Researcher: The target is a bacterial ParE-like toxin domain-containing protein: MKIRQINFLPKFHKNWDALPKEAQIKARKTIEFFRADPFHPSLRLHPLRGNLRKYWSISVDRKCRIILRIEGDIANFYSIGSHAIYEKM

The starting nanobody is: QVQLVESGGGLVQPGGSLRLSCAASGFDFSKHNMYWVRQPPGKGLEWVSGIIAMIDLTIYADSVEGRFTIIRDNDKKMVYLQMTSLKTEDTAVYYCAKGRNGQRMVDFDYEGQGTQVTVSS

In silico complex, binder last:
């Protein structure tokens, strides 16, 4: 499955600007893999639980992830960063 | 006042290479997504490649991935399309396009006259 459209929500923009350059490089590659195949094993795509159950997560690295939703071949990117981003959702 | 001026088209044999250029003016270039689109003879516009400004990500249509490279120079306000391994089906008028909405990966308008690429034996 290939994602044909990604919507970058305003919080994602703010989070992105705050990332270190090395994290941005890794995240860029993660987004490339996600666009081609959101189920690529390295992404570790999984649903969140509880109050965040409508959201999914993919891994950029051990400390950084992207919070998103997928609706058909369209994805909405809500936030990027460490686990602390759950506290602001 | 937005201007997009394409150049670098021409006649080339299959397997050849060509580099298209797009000079942009009249908008905040570094903050907008930029794209290449093409119109093959007798067909509608098709998206070829893009640069997502916020994250500096390049994206390609399946038909050109691995053969084409989109390049942006923010200082010169230029976008390039480096094409290699050209095929006859790449024959088209190529247009540079400016993104309408930086929050969407693919969302654009084109405004230039385009540049003709003809790939023929």
């Amino acid at each position: 499955m290939k994602i044909r459209q990604i919507n970058f929500l305003p919080k994602f923009h703010k989070n992105w600007d705050a990332l270190p350059k090395e994290a941005q490089i890794k995240a860029r590659k993660t987004i490339e893999f996600f666009r081609a195949d959101p189920f690529h094993p390295s992404l570790r795509l999984h649903p969140l639980r509880g109050n965040l159950r409508k959201y999914w997560s993919i891994s950029v690295d051990r400390k950084c992830r992207i919070i998103l939703r997928i609706e058909g071949d369209i994805a909405n990117f809500y936030s990027i960063g460490s686990h602390a981003i759950y506290e602001k959702m | 006042q937005v201007q997009l001026v394409e150049s670098g088209g021409g006649l080339v044999q299959p397997g050849g290479s060509l580099r298209l250029s797009c000079a942009a003016s009249g908008f905040d270039f570094s903050k907008h997504n930029m794209y290449w689109v093409r119109q093959p003879p007798g067909k509608g516009l098709e998206w070829v490649s893009g640069i997502i400004a916020m994250i500096d990500l390049t994206i390609y249509a399946d038909s050109v991935e691995g053969r084409f490279t989109i390049i942006r120079d923010n200082d010169k306000k230029m976008v390039y399309l480096q094409m290699t391994s050209l095929k006859t089906e790449d024959t088209a008028v190529y247009y540079c396009a400016k993104g309408r909405n930086g929050q969407r990966m693919v969302d654009f308008d084109y405004e230039g006259q385009g540049t003709q690429v003809t790939v023929s034996s």

How does it sit?

Modeller: All structures and binding effects here are computed predictions, not measurements. Numbering runs sequentially along each chain.

In the binder's CDR3 loop, Gln103, Met105 and Val106 make backbone hydrogen bonds to a target strand, at Phe8, Ile6 and Gln5. Around CDR2, binder Ile52, Met54 and Ile55 cover target Phe8, Phe12, His13, Trp16 and Ile31. Binder Leu57 and Ile59 rest against target Glu32 and Arg35, and binder Asp62 forms a salt bridge with target Lys2.

Researcher: How does V106N affect binding?

Modeller: Predicted binding strength decreases. Binder Val106 has a backbone hydrogen bond to target Gln5, whereas the variant cannot be placed reliably. Asparagine could make the same bond, so that contact doesn't explain the loss.

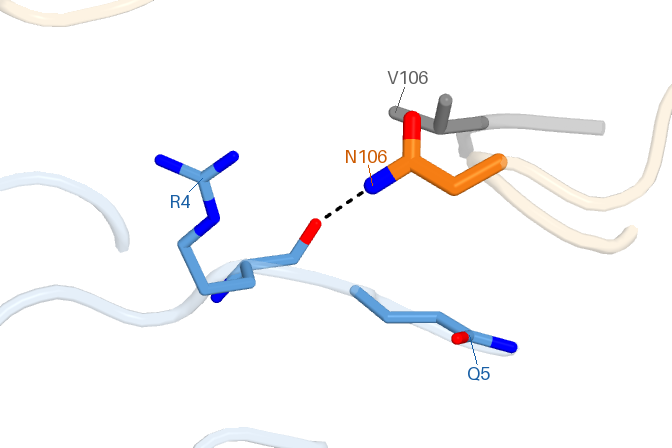
V106N near target Arg4 and Gln5, with the old side chain gray, the new orange and target residues blue. Only one of the repeated predictions is pictured each time, with dashes for its possible hydrogen bonds; the description keeps to bonds found in a majority of the models.

Researcher: Does L57V/V106L retain, exceed or fall short of the baseline's binding?

Modeller: It is predicted to fall short, with no dependable pose. Shortening binder Leu57 may loosen its fit against target Glu32, or leucine may be too bulky near target Gln5.

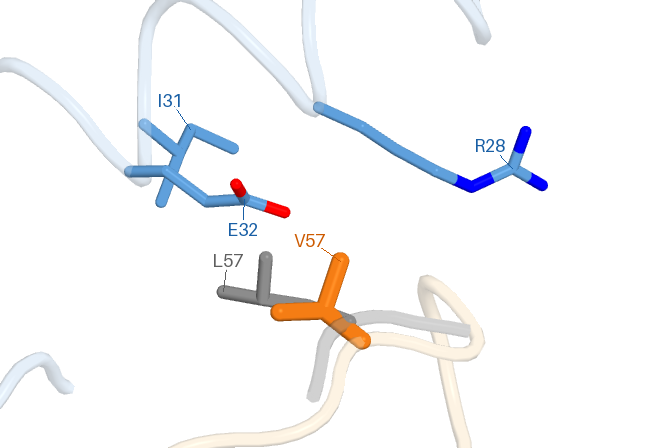
L57V near target Arg28, Ile31 and Glu32.

Researcher: Does D56Y/I59D improve binding?

Modeller: No, modelled binding is worse and the placement uncertain. Binder Asp56 only grazes target Arg28, while binder Ile59 lies against target Arg35. Aspartate could pair with that arginine, but losing nonpolar contact or adding a bulky tyrosine may cost more.

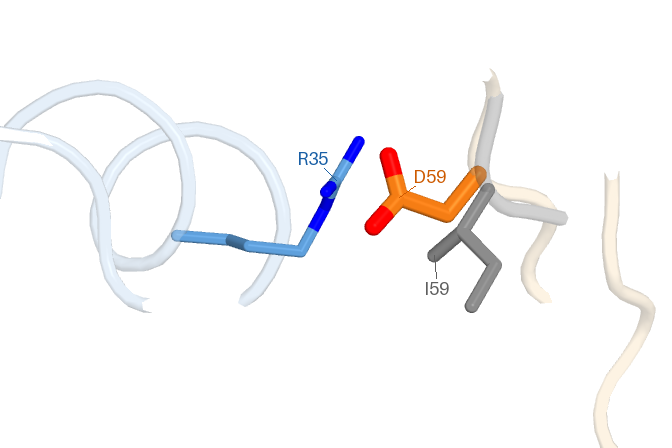
I59D near target Arg35, with the variant laid onto the earlier pose.

Researcher: What is the impact of G102K/R104Y?

Modeller: Predicted binding strength increases, making this the baseline. Binder Arg104 only skims the strand, but Tyr104 pairs backbones with target Ile6, hydrogen-bonds to Glu32 and nestles among Ile6, Phe8, Ile31 and Arg35. Binder position 102 hardly reaches target Phe8 either way.

Elsewhere, binder Ile59 and Asp62 lose their contacts, and Gln103 meets target Asn7 while trading its backbone pairing with Phe8 for another hydrogen bond. Neither mutation can take sole credit.

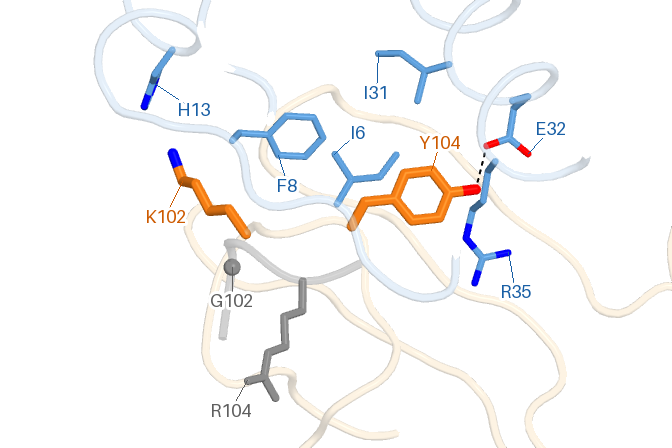
G102K/R104Y near target Ile6, Phe8, Glu32 and Arg35, with the old binder laid onto the new pose.

Researcher: How does M54F/Y104F compare with that baseline?

Modeller: It falls far short in predicted binding, with no credible pose. Binder Phe104 lacks the hydroxyl that probably bonds to target Glu32. A rigid ring may also fit poorly where flexible binder Met54 meets target Phe8, Phe12 and His13.

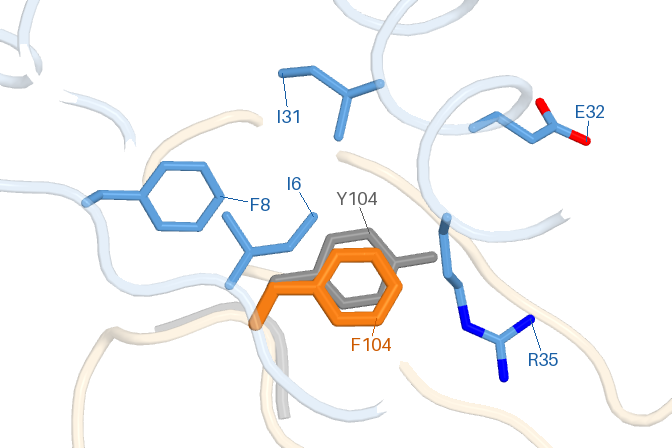
Y104F near target Ile6, Phe8, Glu32 and Arg35.

Researcher: Does I55R improve binding?

Modeller: No, computed binding is far worse. Binder Ile55 sits against target Phe8, Trp16 and Ile31. The variant has no reliable placement, plausibly because this hydrophobic patch cannot accommodate a long, charged side chain.

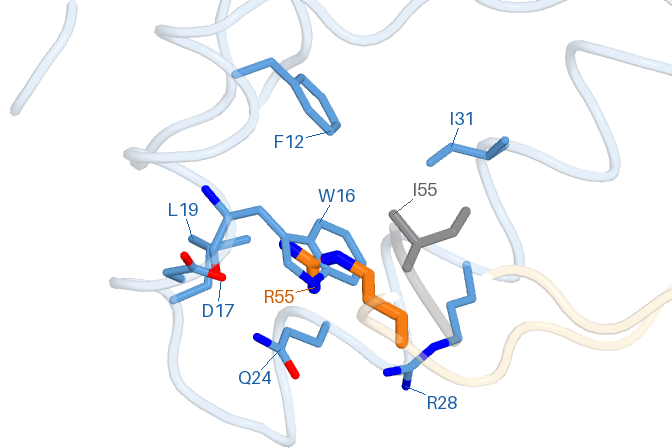
I55R near target Trp16, Arg28 and Ile31, with the variant laid onto the earlier pose.

Researcher: What does I52V/Y104R do?

Modeller: Predicted binding strength increases, and the baseline now carries I52V/G102K. Binder Val52 settles against target Phe8, which Ile52 only brushes in the preceding baseline. Restored Arg104 gives up the tyrosine's contacts and leans on target Gln5, while binder Ile59, Asp62 and Gln103 regain their starting interactions. That recovery may outweigh the tyrosine's packing, though the two mutations aren't separated.

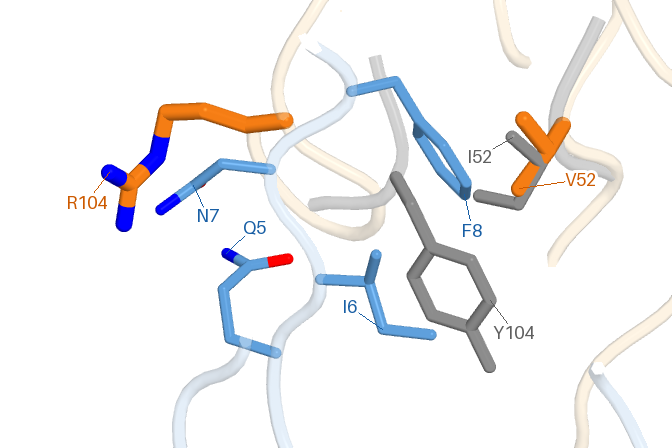
I52V/Y104R near target Gln5 through Phe8, with the old binder laid onto the new pose.

Researcher: Does V52I/V106T match, exceed or trail the baseline?

Modeller: It trails far behind in modelled binding and cannot be positioned with confidence. Isoleucine adds bulk where binder Val52 meets target Phe8, and threonine adds polarity near target Gln5. Either could contribute.

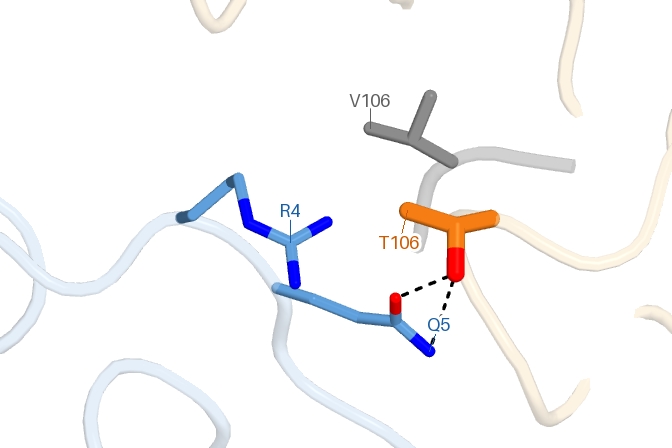
V106T near target Arg4 and Gln5.

Researcher: Does M105Y/V106D improve binding?

Modeller: No, it is predicted to bind far worse, with its pose unresolved. Binder Met105 bonds to the strand through its backbone and lies against target Gln5, Ile6 and Arg35. A broad ring there, or a charge replacing binder Val106, may disturb that alignment.

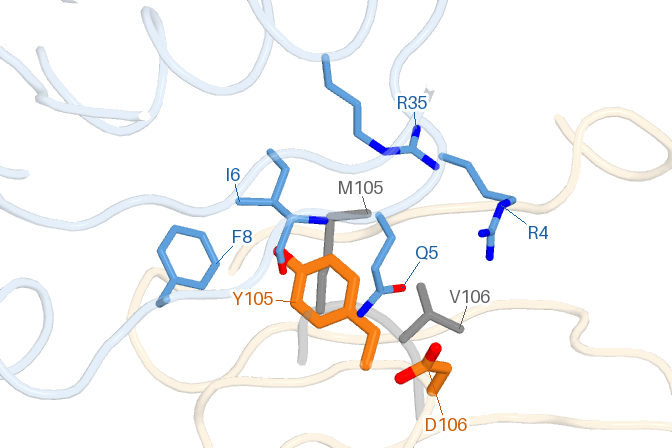
M105Y/V106D near target Arg4, Gln5, Ile6 and Arg35.

Researcher: How does I59L/R104Q affect binding?

Modeller: Expected binding strength drops sharply, and no trustworthy pose emerges. Binder Ile59 touches target Arg35, and binder Arg104 touches target Gln5. Altered branching or lost charge could matter, but this round cannot distinguish them.

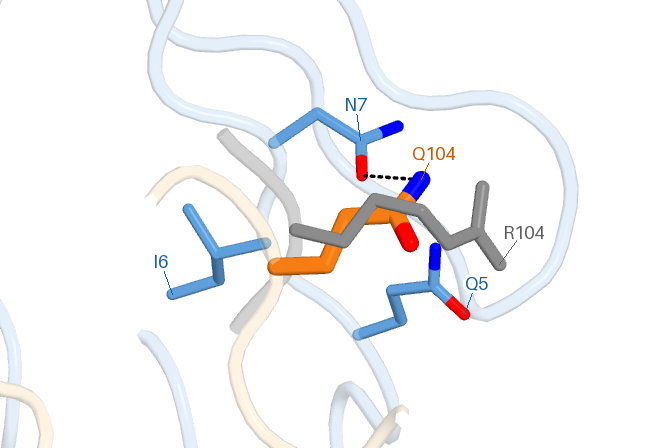
R104Q near target Gln5, Ile6 and Asn7.

Researcher: Where does K102I/V106A stand against the baseline?

Modeller: Its predicted binding falls far short. Binder Lys102 only grazes target His13, and binder Val106 holds target Gln5 through a backbone bond. With the variant's placement uncertain, these contacts don't explain so large a loss.

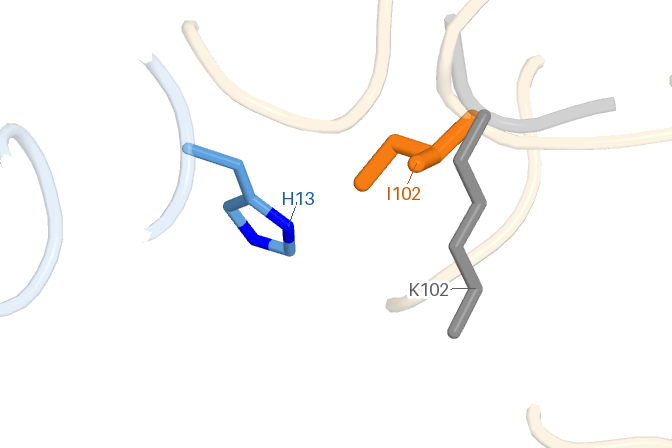
K102I near target His13.

Researcher: Does Q103Y/M105P improve binding?

Modeller: No, modelled binding is far worse, without a convincing pose. Binder Gln103 and Met105 pair backbones with target Phe8 and Ile6. Proline lacks an amide hydrogen and constrains the chain, so it may break this pairing.

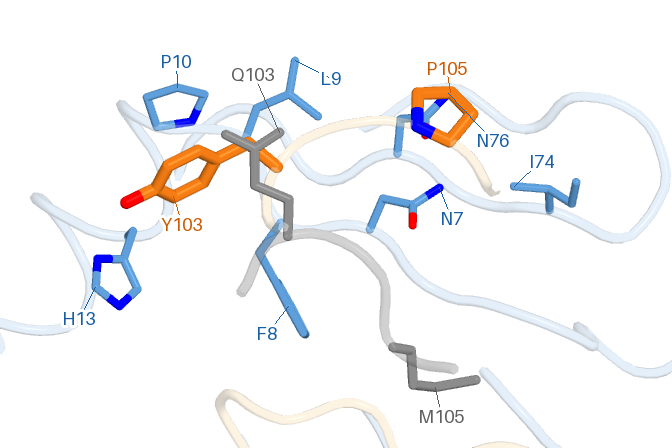
Q103Y/M105P near target Asn7, Phe8 and Pro10.

Researcher: What is the impact of Q103Y alone?

Modeller: Predicted binding strength increases, and the mutation joins the baseline. Binder Tyr103 keeps the backbone bond to target Phe8 and adds packing against Phe8 and Pro10, both good partners for an aromatic ring. Binder Arg104 also gains a hydrogen bond to target Asn7. This points to M105P as the previous round's problem.

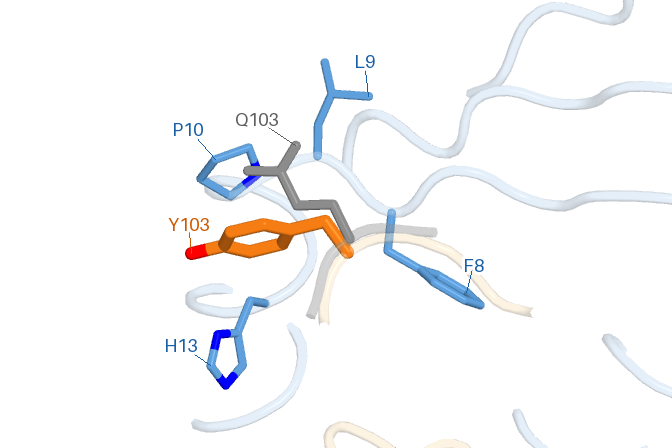
Q103Y near target Phe8, Leu9, Pro10 and His13.

Researcher: Does M105L/V106N retain, exceed or fall short of that binding?

Modeller: It is predicted to fall far short, with no secure placement. Branched leucine may not reproduce binder Met105's fit against target Gln5, Ile6 and Arg35. However, V106N alone weakens the starting design's predicted binding, so leucine's share is unclear.

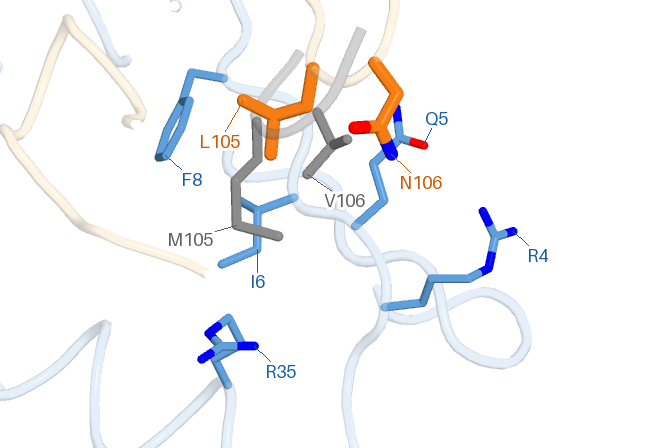
M105L/V106N near target Gln5, Ile6 and Arg35.

Researcher: Does M105E improve binding?

Modeller: No, computed binding is far worse, and the pose is doubtful. Although target Arg35 offers an opposite charge, binder Met105 also covers hydrophobic target Ile6. Burying a carboxylate there is probably costly.

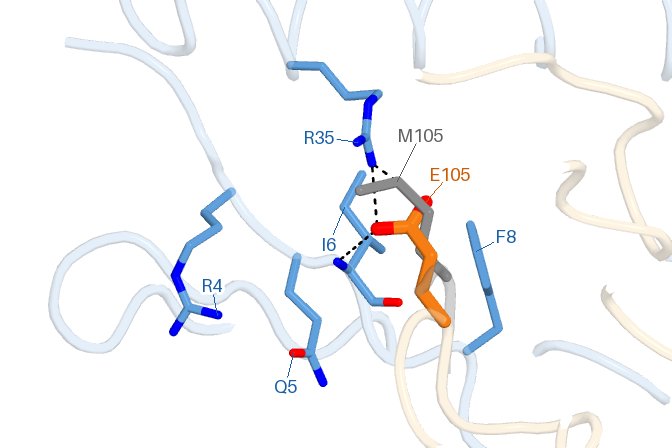
M105E near target Gln5, Ile6 and Arg35.

Researcher: What does I55V do?

Modeller: Predicted binding strength decreases. Binder Val55 keeps the packing against target Phe8 and Trp16 and the backbone bond to Arg28, while binder Met54 gains a backbone bond to target Trp16. The contacts show no clear cause, though the smaller side chain may fill the patch less fully.

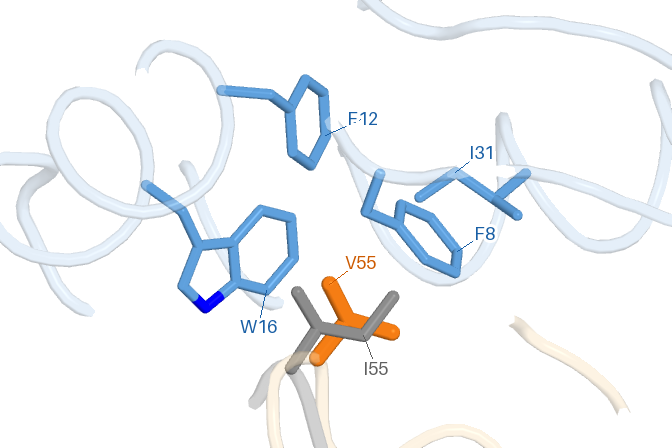
I55V near target Phe8, Phe12, Trp16 and Ile31.

Researcher: How does Y103S compare with the baseline?

Modeller: It falls short in modelled binding. Binder Ser103 keeps the backbone bond but loses the ring's packing against target Phe8 and Pro10. Binder Met54, Ile55 and Glu65 gain contacts with target Trp16, Ile31 and Lys2, respectively, apparently without compensating.

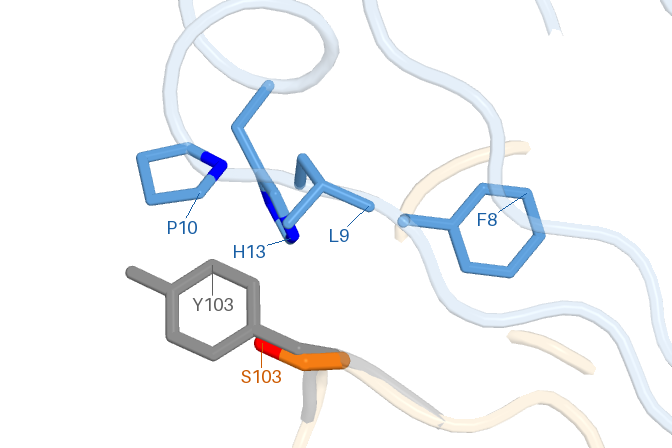
Y103S near target Phe8, Leu9, Pro10 and His13.

Researcher: Which design ranks highest overall?

Modeller: The I52V/G102K/Q103Y variant: QVQLVESGGGLVQPGGSLRLSCAASGFDFSKHNMYWVRQPPGKGLEWVSGIVAMIDLTIYADSVEGRFTIIRDNDKKMVYLQMTSLKTEDTAVYYCAKGRNKYRMVDFDYEGQGTQVTVSS

Its predicted binding is far better than the start's, with moderate confidence in the interface.

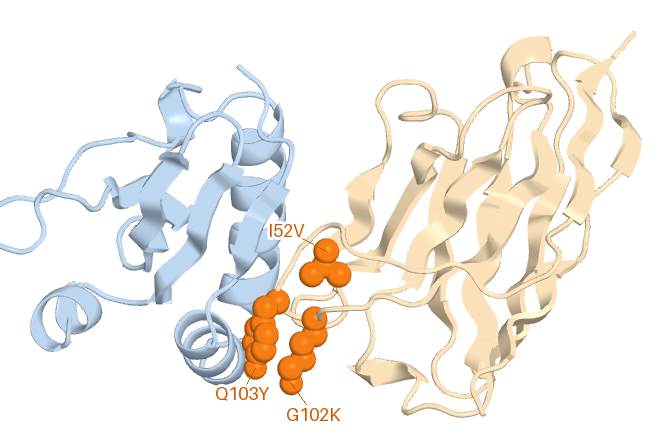
The final complex, with the target pale blue, the binder pale orange and the I52V/G102K/Q103Y side chains as orange spheres.

Researcher: What does this target want from a binder?

Modeller: The predictions favor backbone bonding from binder positions 103, 105 and 106 to the target strand between Gln5 and Phe8. They prefer an aromatic tyrosine at 103, flexible nonpolar methionine at 105 and valine at 106. Every replacement of Val106 ranks lower, though only asparagine appears alone.

They also favor hydrophobic cover over target Phe8, Phe12 and Trp16, supplied by binder Val52, Met54 and Ile55. Around that core, the best design keeps binder Ile59 against target Arg35, acidic Asp62 paired with target Lys2, and Arg104 bonded to target Asn7. Binder Lys102 stays too, with its own contribution unresolved.

On these predictions, avoid arginine or the smaller valine at binder position 55, glutamate or proline at 105, asparagine at 106, and losing the ring at 103.